Designing a nanobody against the phosphocarrier protein HPr

The target is the phosphocarrier protein HPr from Actinomycetes: MTERRVKIMSRVGLHARPAALFVQTAAKAPMDVTVALDGRDPVNAKSILAVLGLDAHHGEEVTLAAAGDGAEELLTTLEGILSQEEHGRA

The starting nanobody, numbered sequentially along its chain: QVQLQESGGGSVQAGGSLKLSCAASGRTFSISILGWFRQAPGQDREFVATINSEGSTDYADSVKGRFTISRDNAKNTGYLQMNSLKPEDTAVYYCAALVFYSADIYNATLYWGQGTQVTVSS

Predicted complex (target, then binder):
């Protein structure tokens, strides 16, 4: 099990375009992958409704988890998506 | 633009069953994804189940094998069949719908119902 703690830098949080890209990327991966707000139950990162339902905001940290071959590369890619500032850049 | 109304909640003893309904009205022909969330007192809202327009489903681990989500697109209604209920399933259950207003997947709106109470006693 590989875990990655990531601070959400998107100004819209884990919503809108960043959430869609995150879920699309996760859905292409062959292994299970989860995302969780700190201290809360993880959700399937391949499910757009579950991800939106986290209601994760800019500046909050999430934990990404995956296991198996390619997990490290997947989590690095997903981290990159969450770490990009989008649209609301001041 | 879209209104969601849950029904079918109530009280049941552990091991029992309930079926929730989520009726959608308004501009419902664009609903791509339906789902259910729940919120117990003093806890954050948690994901329960989702179903897309093609019928593909996903569930929270805590309900897999016990809950079944379905939808009837002709009636614009979603359902959550809850079997083998446990006291831990006690919560207000909310229906949610993700509506796409164009081919652009980034142009979607998330709608919430008002909730229906489910109480499971020992």

All structures and outcomes here are a model's predictions, plausible but not checked by experiment.

1. The first variant is T50L+Y106F. In the starting nanobody, T50 in CDR2 rests against the target's L49, and Y106 in CDR3 lies across the target's helical residues R17 and A20. The variant ranks worse, and the starting design remains the current lead. The model cannot place the variant reliably on HPr, so there are no new contacts to read. Both mutations trade a hydroxyl-bearing side chain for a purely nonpolar one, and this result alone cannot separate their effects.

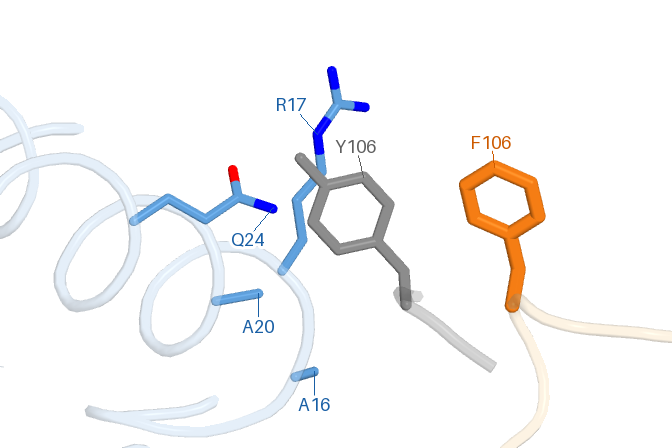
Y106F, overlaid on the earlier pose near target A16, R17, A20 and Q24, with the old side chain gray, the new one orange and the target's residues blue. These views use one predicted model apiece and draw its polar contacts as dashes; the description keeps to bonds found in a majority of the models.

2. G35F+Y106L puts a ring at CDR1 position 35, where glycine only grazes the target's L49, and takes away the ring that Y106 lays on target R17 and A20. The modelled interaction gets weaker, with no dependable binding arrangement. A phenylalanine may not fit where there was no side chain at all, or leucine may cover the helix less well than tyrosine does.

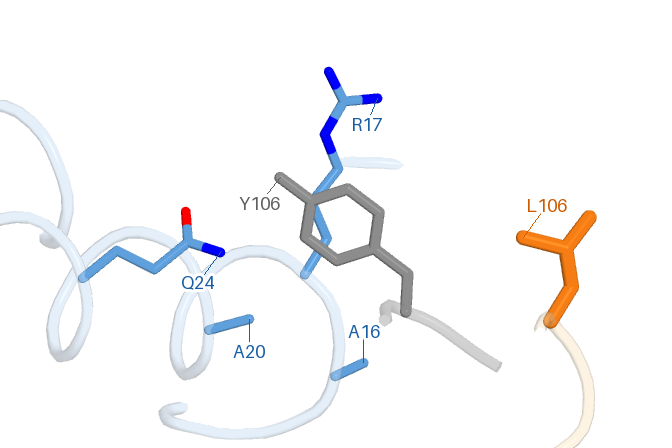
Y106L, overlaid on the earlier pose beside target A16, R17, A20 and Q24.

3. G35R+Y106V changes the same glycine beside target L49 and the same tyrosine over target R17 and A20. It ranks worse, and its position on HPr is uncertain. Arginine would bring bulk and charge next to a nonpolar leucine, while valine has much less reach than tyrosine. Either could account for the loss.

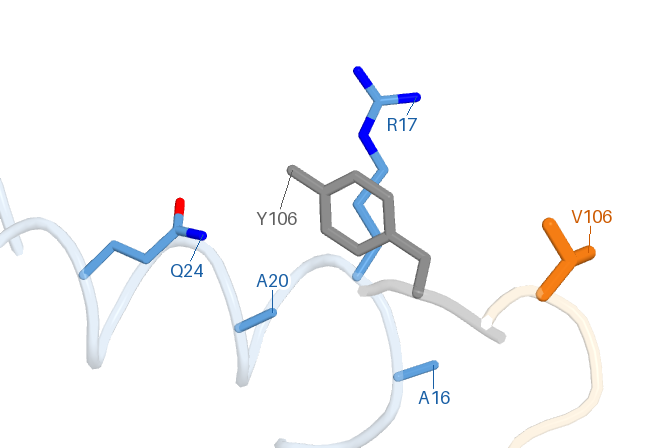
Y106V, overlaid on the earlier pose with target A16, R17, A20 and Q24.

4. L34F+G35V enlarges neighbouring CDR1 residues, both of which have only marginal contact with the target's L49. The result is a weaker modelled interaction, again without a settled pose, so the starting design stays. Position 34 usually points into a nanobody's core and position 35 toward the face used here for binding, so the extra volume could disturb either the fold or the approach of L49.

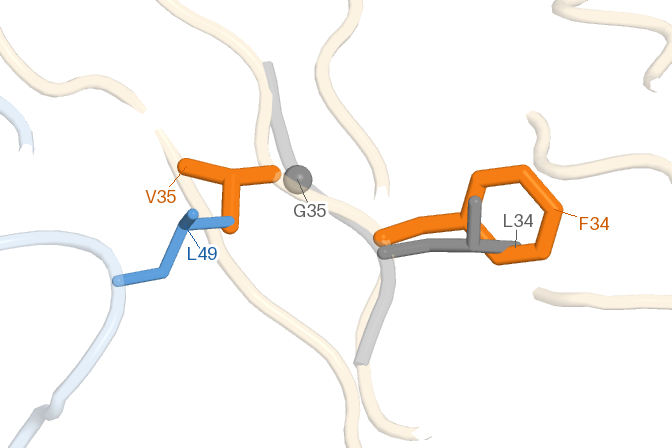
G35V and L34F, overlaid on the earlier pose next to target L49.

5. L98Y alters a single CDR3 residue, a leucine that sits against the target's I48 and L52. This variant ranks worse, and the model offers no trustworthy complex for it. With only one mutation, the loss belongs to the tyrosine. I would infer that a long, rigid ring with a polar tip fits poorly among these aliphatic side chains.

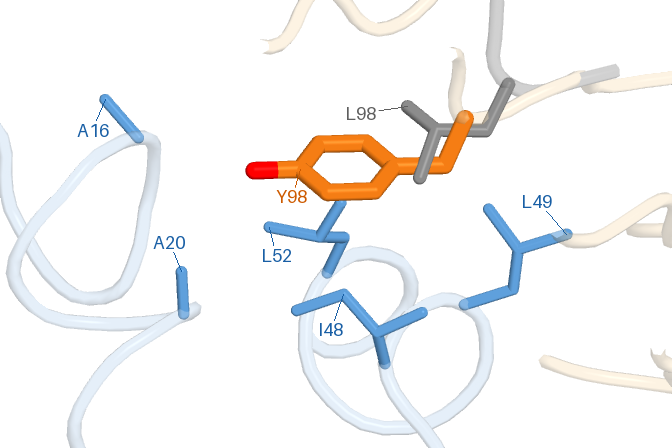
L98Y with target A16, A20, I48, L49 and L52.

6. Y106F on its own removes just the hydroxyl from the ring that contacts target R17 and A20. The modelled interaction gets stronger, and this variant becomes the current lead. F106 keeps the same partners, which suggests that the ring does the useful work against the alanine and the nonpolar stem of the arginine, and that the hydroxyl was a liability. It also points to T50L as the harmful mutation in variant 1: leucine apparently cannot reproduce the fit of threonine beside target L49.

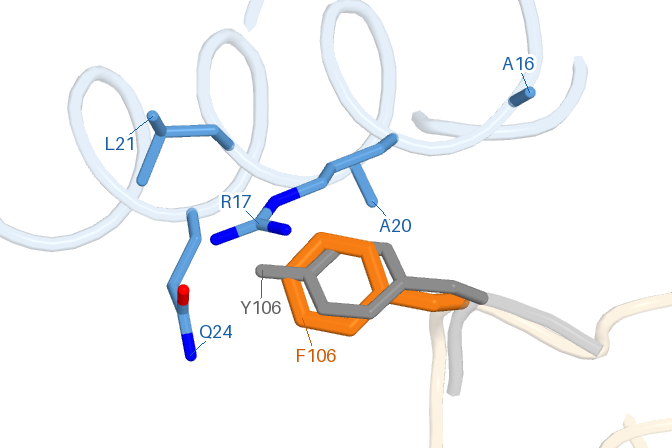
Y106F against target A16, R17, A20, L21 and Q24.

7. N107D+A108F changes the next two CDR3 residues, neither of which has a consistent contact with HPr. The pair ranks better, and both mutations are carried forward. D107 still has no regular partner, but F108 reaches the target's A16 and L52, and F106 now also meets target L21. The binder's L98 gives up its contact with L52, and framework residue E46 is no longer close to the like charge of target D41. The new ring is the likeliest source of the gain, since it bridges nonpolar surface on separate segments of HPr, although N107D may contribute by shaping the loop.

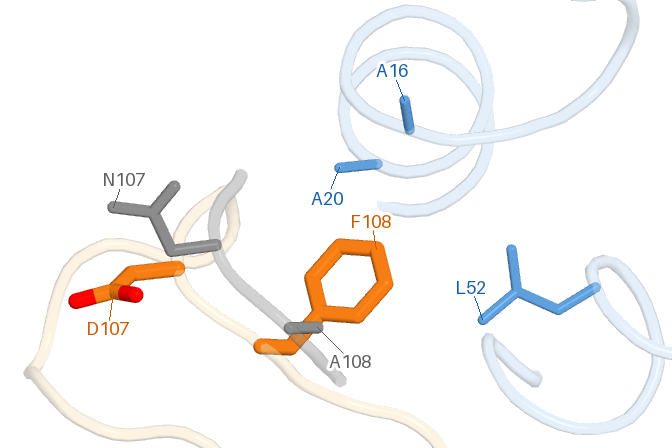
A108F and N107D, shown with target A16, A20 and L52.

8. L34I+L98V+I105P combines a CDR1 mutation with two in CDR3. In the current lead, L34 brushes the target's L49, L98 contacts I48, and I105 lies against A20 and Q24. The modelled interaction strengthens, making this the current lead. I34 remains peripheral, V98 sits against L49, and P105 touches Q24 but draws back from A20. The gain comes even though the binder's E46 is again near target D41. A shorter side chain at 98 may seat the helix more comfortably, and proline may stiffen CDR3, but this variant cannot divide the credit.

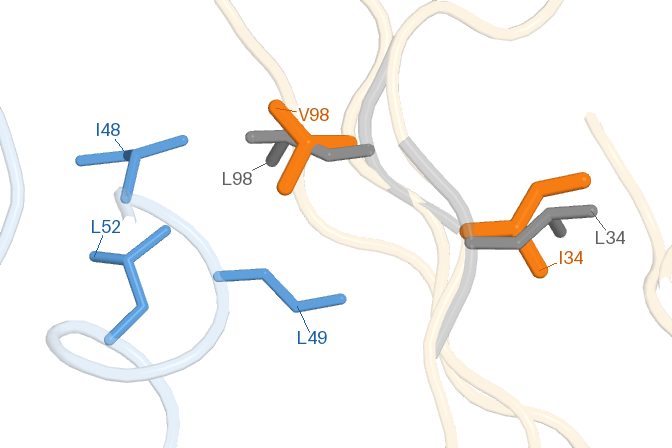
L98V and L34I beside target I48, L49 and L52.

9. I31T+S32L swaps the polar and nonpolar character of adjacent CDR1 positions, neither of them in steady touch with the target. It ranks better and takes over as the current lead. T31 and L32 also stay off HPr, and the only notable difference is that the binder's A96 eases away from target L49. The contacts do not explain this improvement; an effect on the conformation of CDR1 is possible.

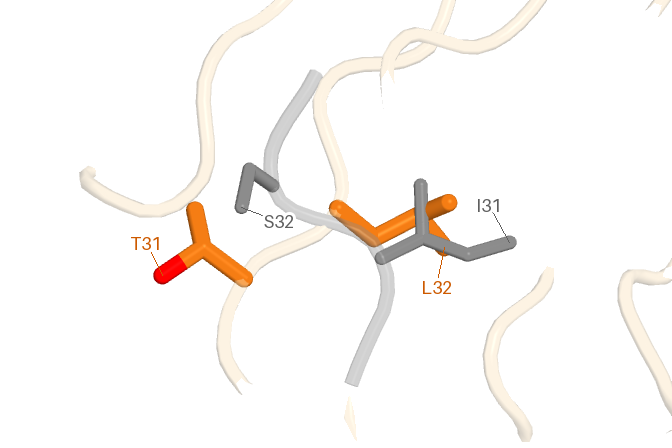
I31T and S32L, with the old binder overlaid on the new pose and no target residue close enough to be drawn.

10. In G35R+A96E+F108L, opposite charges replace G35 and the CDR3 residue A96, both of which skim the target's L49. Leucine replaces F108, whose ring by now covers target A16, A20 and L52. The variant ranks far worse and cannot be docked with any certainty. Even if the new charges paired with each other, they would probably crowd a nonpolar part of the interface, and the smaller residue at 108 could add to the damage.

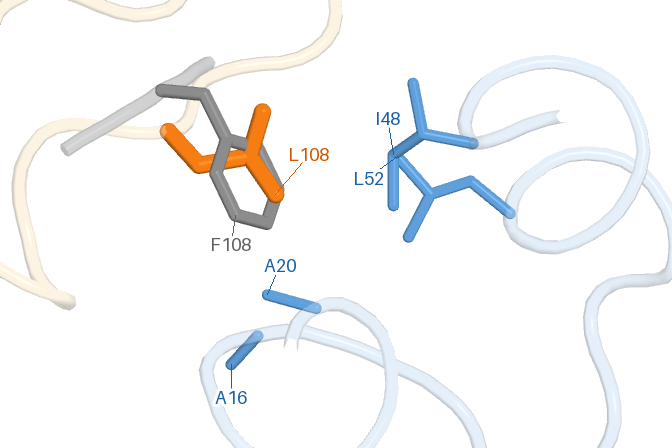
F108L, overlaid on the earlier pose near target A16, A20, I48 and L52.

11. G35F+T50I+F106R touches both the framework side of the interface and the tip of CDR3. G35 is just within reach of target L49, T50 now lightly touches S47 and L49, and F106 spreads over R17, A20, L21 and Q24. The modelled interaction becomes much weaker, and no reliable pose emerges. Arginine at 106 would put a positive charge beside the target's R17, while the other mutations add bulk around L49. Any of these could be responsible.

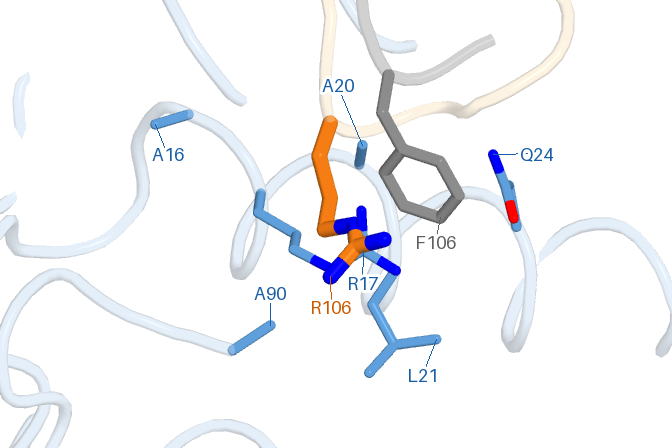
F106R, overlaid on the earlier pose with target A16, R17, A20, L21, Q24 and A90.

12. G35E+A96R+F108Y tries the reverse charge arrangement at the small residues flanking target L49, and adds a hydroxyl to the ring lying on target A16, A20 and L52. This ranks far worse too, with the complex left ill-defined. Since both arrangements fare badly, I suspect that long charged side chains do not suit the space beside L49, though each comes with a mutation at 108 that clouds the comparison.

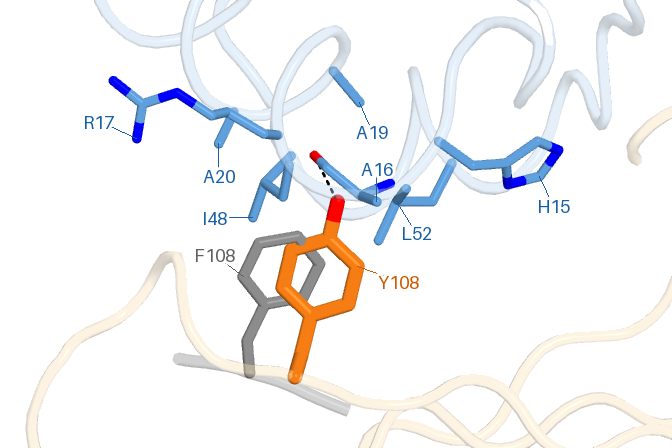
F108Y among target H15, A16, R17, A19, A20, I48 and L52.

13. T50G+P105L+L110G removes the side chains of T50, at the edge of target S47 and L49, and of L110 in CDR3, which rests on target L52. It also replaces P105, now in only slight contact with target A20 and Q24. The modelled interaction weakens sharply, leaving no credible pose, and the current lead is unchanged. Losing L110 would uncover part of the nonpolar patch, and adding glycines while removing a proline would be expected to loosen the loops. The individual effects are unresolved.

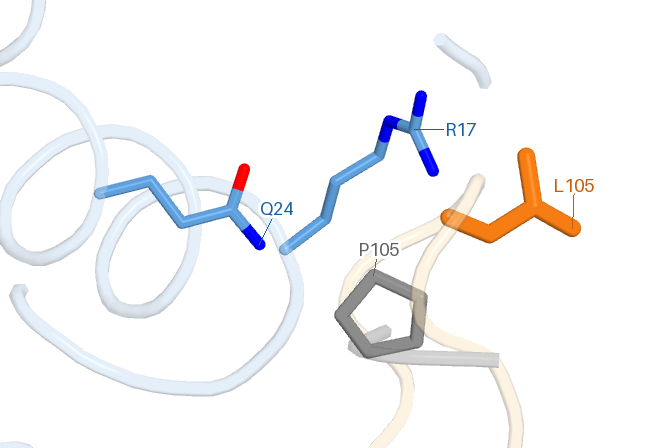
P105L, overlaid on the earlier pose near target R17 and Q24.

14. A96V modestly enlarges the alanine that just reaches the target's L49. The variant ranks about the same and is not carried forward. V96 makes fuller contact with L49, as do the binder's F47 and T50, and I33 picks up target I48. Meanwhile framework residue D44 loses its contact and salt bridge with target R40, and E46 moves away from target D41. The nanobody seems to shift a little, with tighter nonpolar packing and relief of a repulsion roughly offsetting the lost ion pair.

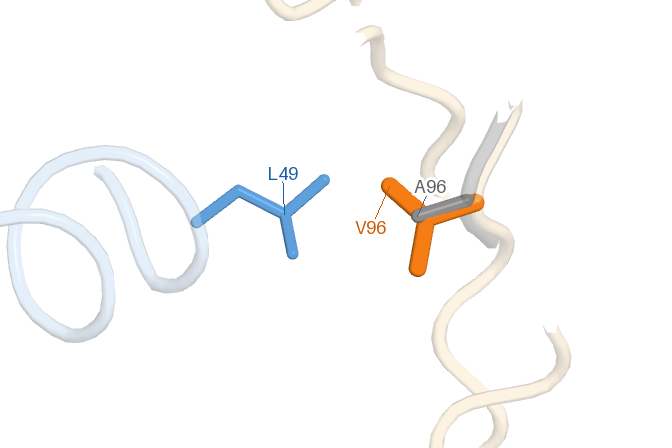
A96V next to target L49, with the old binder overlaid on the new pose.

15. V98L restores the original leucine where valine currently contacts the target's I48 and L49. It ranks worse, so valine stays. L98 touches I48 and L52 instead, and the binder's L110 loses its own contact with L52. The longer side chain appears to give up L49 only to compete for a surface that is already covered. This supports L98V as a contributor in variant 8 and, together with L98Y, suggests that position 98 favors a compact residue.

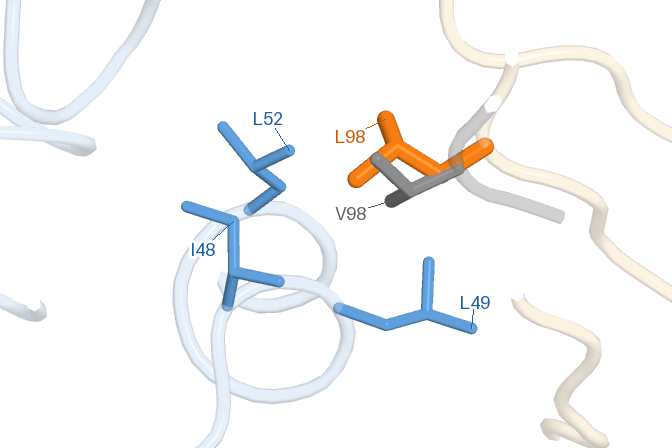
V98L with target I48, L49 and L52.

16. D58H+A96V pairs the valine beside target L49 with a mutation of D58, a CDR2 residue that lies against the target's N44 and hydrogen-bonds to it. The modelled interaction gets weaker, and the pair is dropped. H58 keeps the hydrogen bond and also reaches target S47. As with A96V alone, V96, F47 and T50 close in on L49, the D44 salt bridge to target R40 disappears, and E46 leaves target D41. This time, however, the binder's D61 comes near the like charge of D41. Because A96V alone made little difference, D58H is the probable cause, perhaps through a poorer hydrogen bond or this new repulsion.

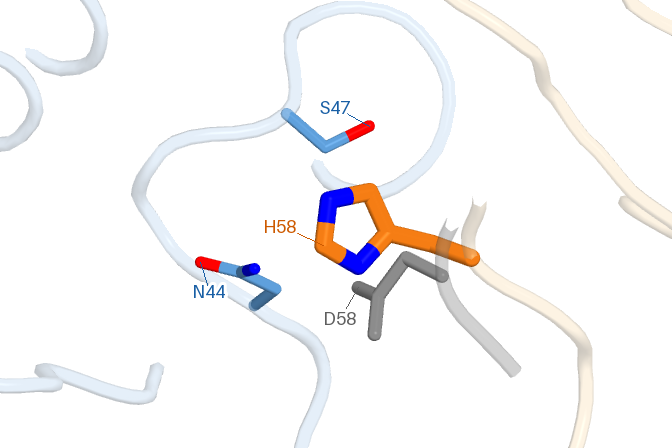
D58H beside target N44 and S47.

17. P105N+F108M replaces the proline at the fringe of target A20 and Q24, along with the phenylalanine on target A16, A20 and L52. The variant ranks worse and is set aside. N105 remains marginal, while M108 keeps the ring's partners and adds target A19 and I48. The binder's T50 settles against L49, but I33 loses L49 and F47 loses target V43. Reaching more residues need not mean fitting better: flexible methionine may anchor the loop less firmly than a ring, or the loss of proline may let it move.

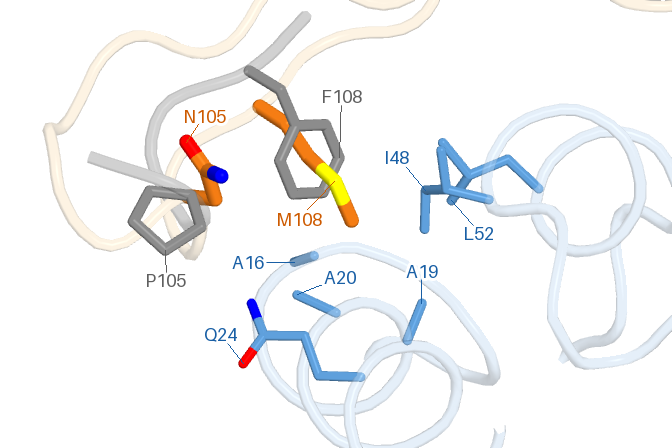
F108M and P105N with target A16, A19, A20, Q24, I48 and L52.

18. T50I+F106P changes the threonine that lightly touches target S47 and L49, and the ring that spans target R17, A20, L21 and Q24. The modelled interaction is far weaker, and the model finds no convincing way to seat the nanobody. Proline would remove most of the surface that F106 offers and constrain the backbone directly after P105. T50I may also be at fault, as every variant that replaces this threonine ranks worse.

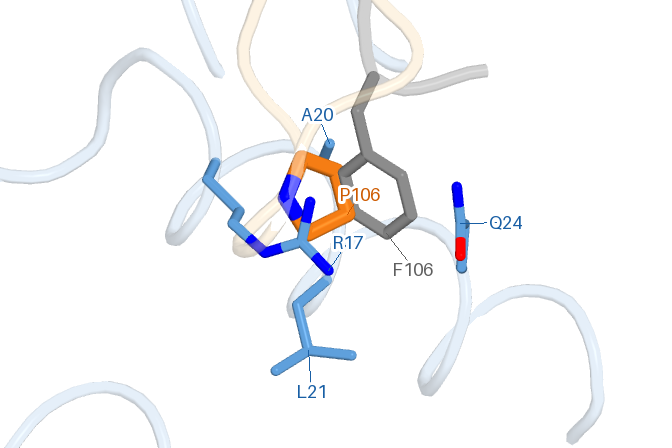
F106P, overlaid on the earlier pose against target R17, A20, L21 and Q24.

The best design overall is variant 9, which carries I31T+S32L+L34I+L98V+I105P+Y106F+N107D+A108F. It ranks far better than the starting nanobody, and its interface is predicted with confidence.

Its sequence is: QVQLQESGGGSVQAGGSLKLSCAASGRTFSTLIIGWFRQAPGQDREFVATINSEGSTDYADSVKGRFTISRDNAKNTGYLQMNSLKPEDTAVYYCAAVVFYSADPFDFTLYWGQGTQVTVSS

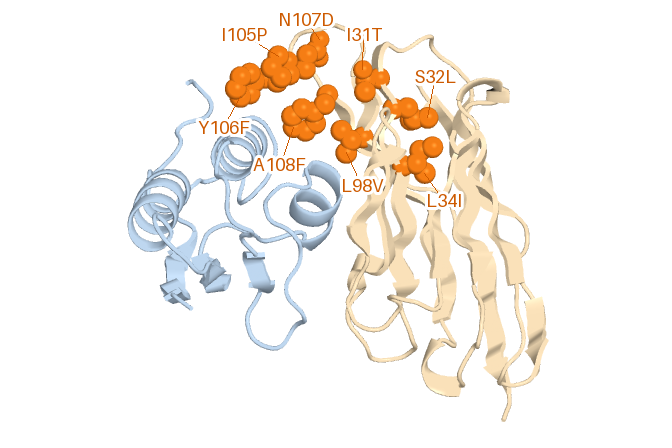
The whole final complex, with the target pale blue, the binder pale orange and the side chains that differ from the start as orange spheres.

The predictions favor a binder that covers the largely nonpolar surface of two HPr helices with closely fitted side chains. On the helix bearing target R17, A20, L21 and Q24, they favor phenylalanine over tyrosine at binder position 106. A second phenylalanine at 108 bridges target A16, A20 and L52, although its contribution is never tested alone. The other helix, from target I48 to G53, is held by the binder's I33, F37, F47, V98 and L110. Position 98 does best with compact valine, and position 96 accepts alanine or valine. At the polar rim, the favored design keeps D58 hydrogen-bonded to target N44 and D44 paired with target R40, though that salt bridge appears exchangeable for tighter packing.

The predictions argue against larger residues at binder position 98, against histidine at 58, and against replacing T50, particularly with leucine. Variants that put a side chain at 35, a charge at 96 or a non-aromatic residue at 106 all rank worse, but always alongside other mutations, so those warnings are less certain. In general, they favor keeping bulk and charge away from the target's L49, and keeping both CDR3 rings against the surface around its A20.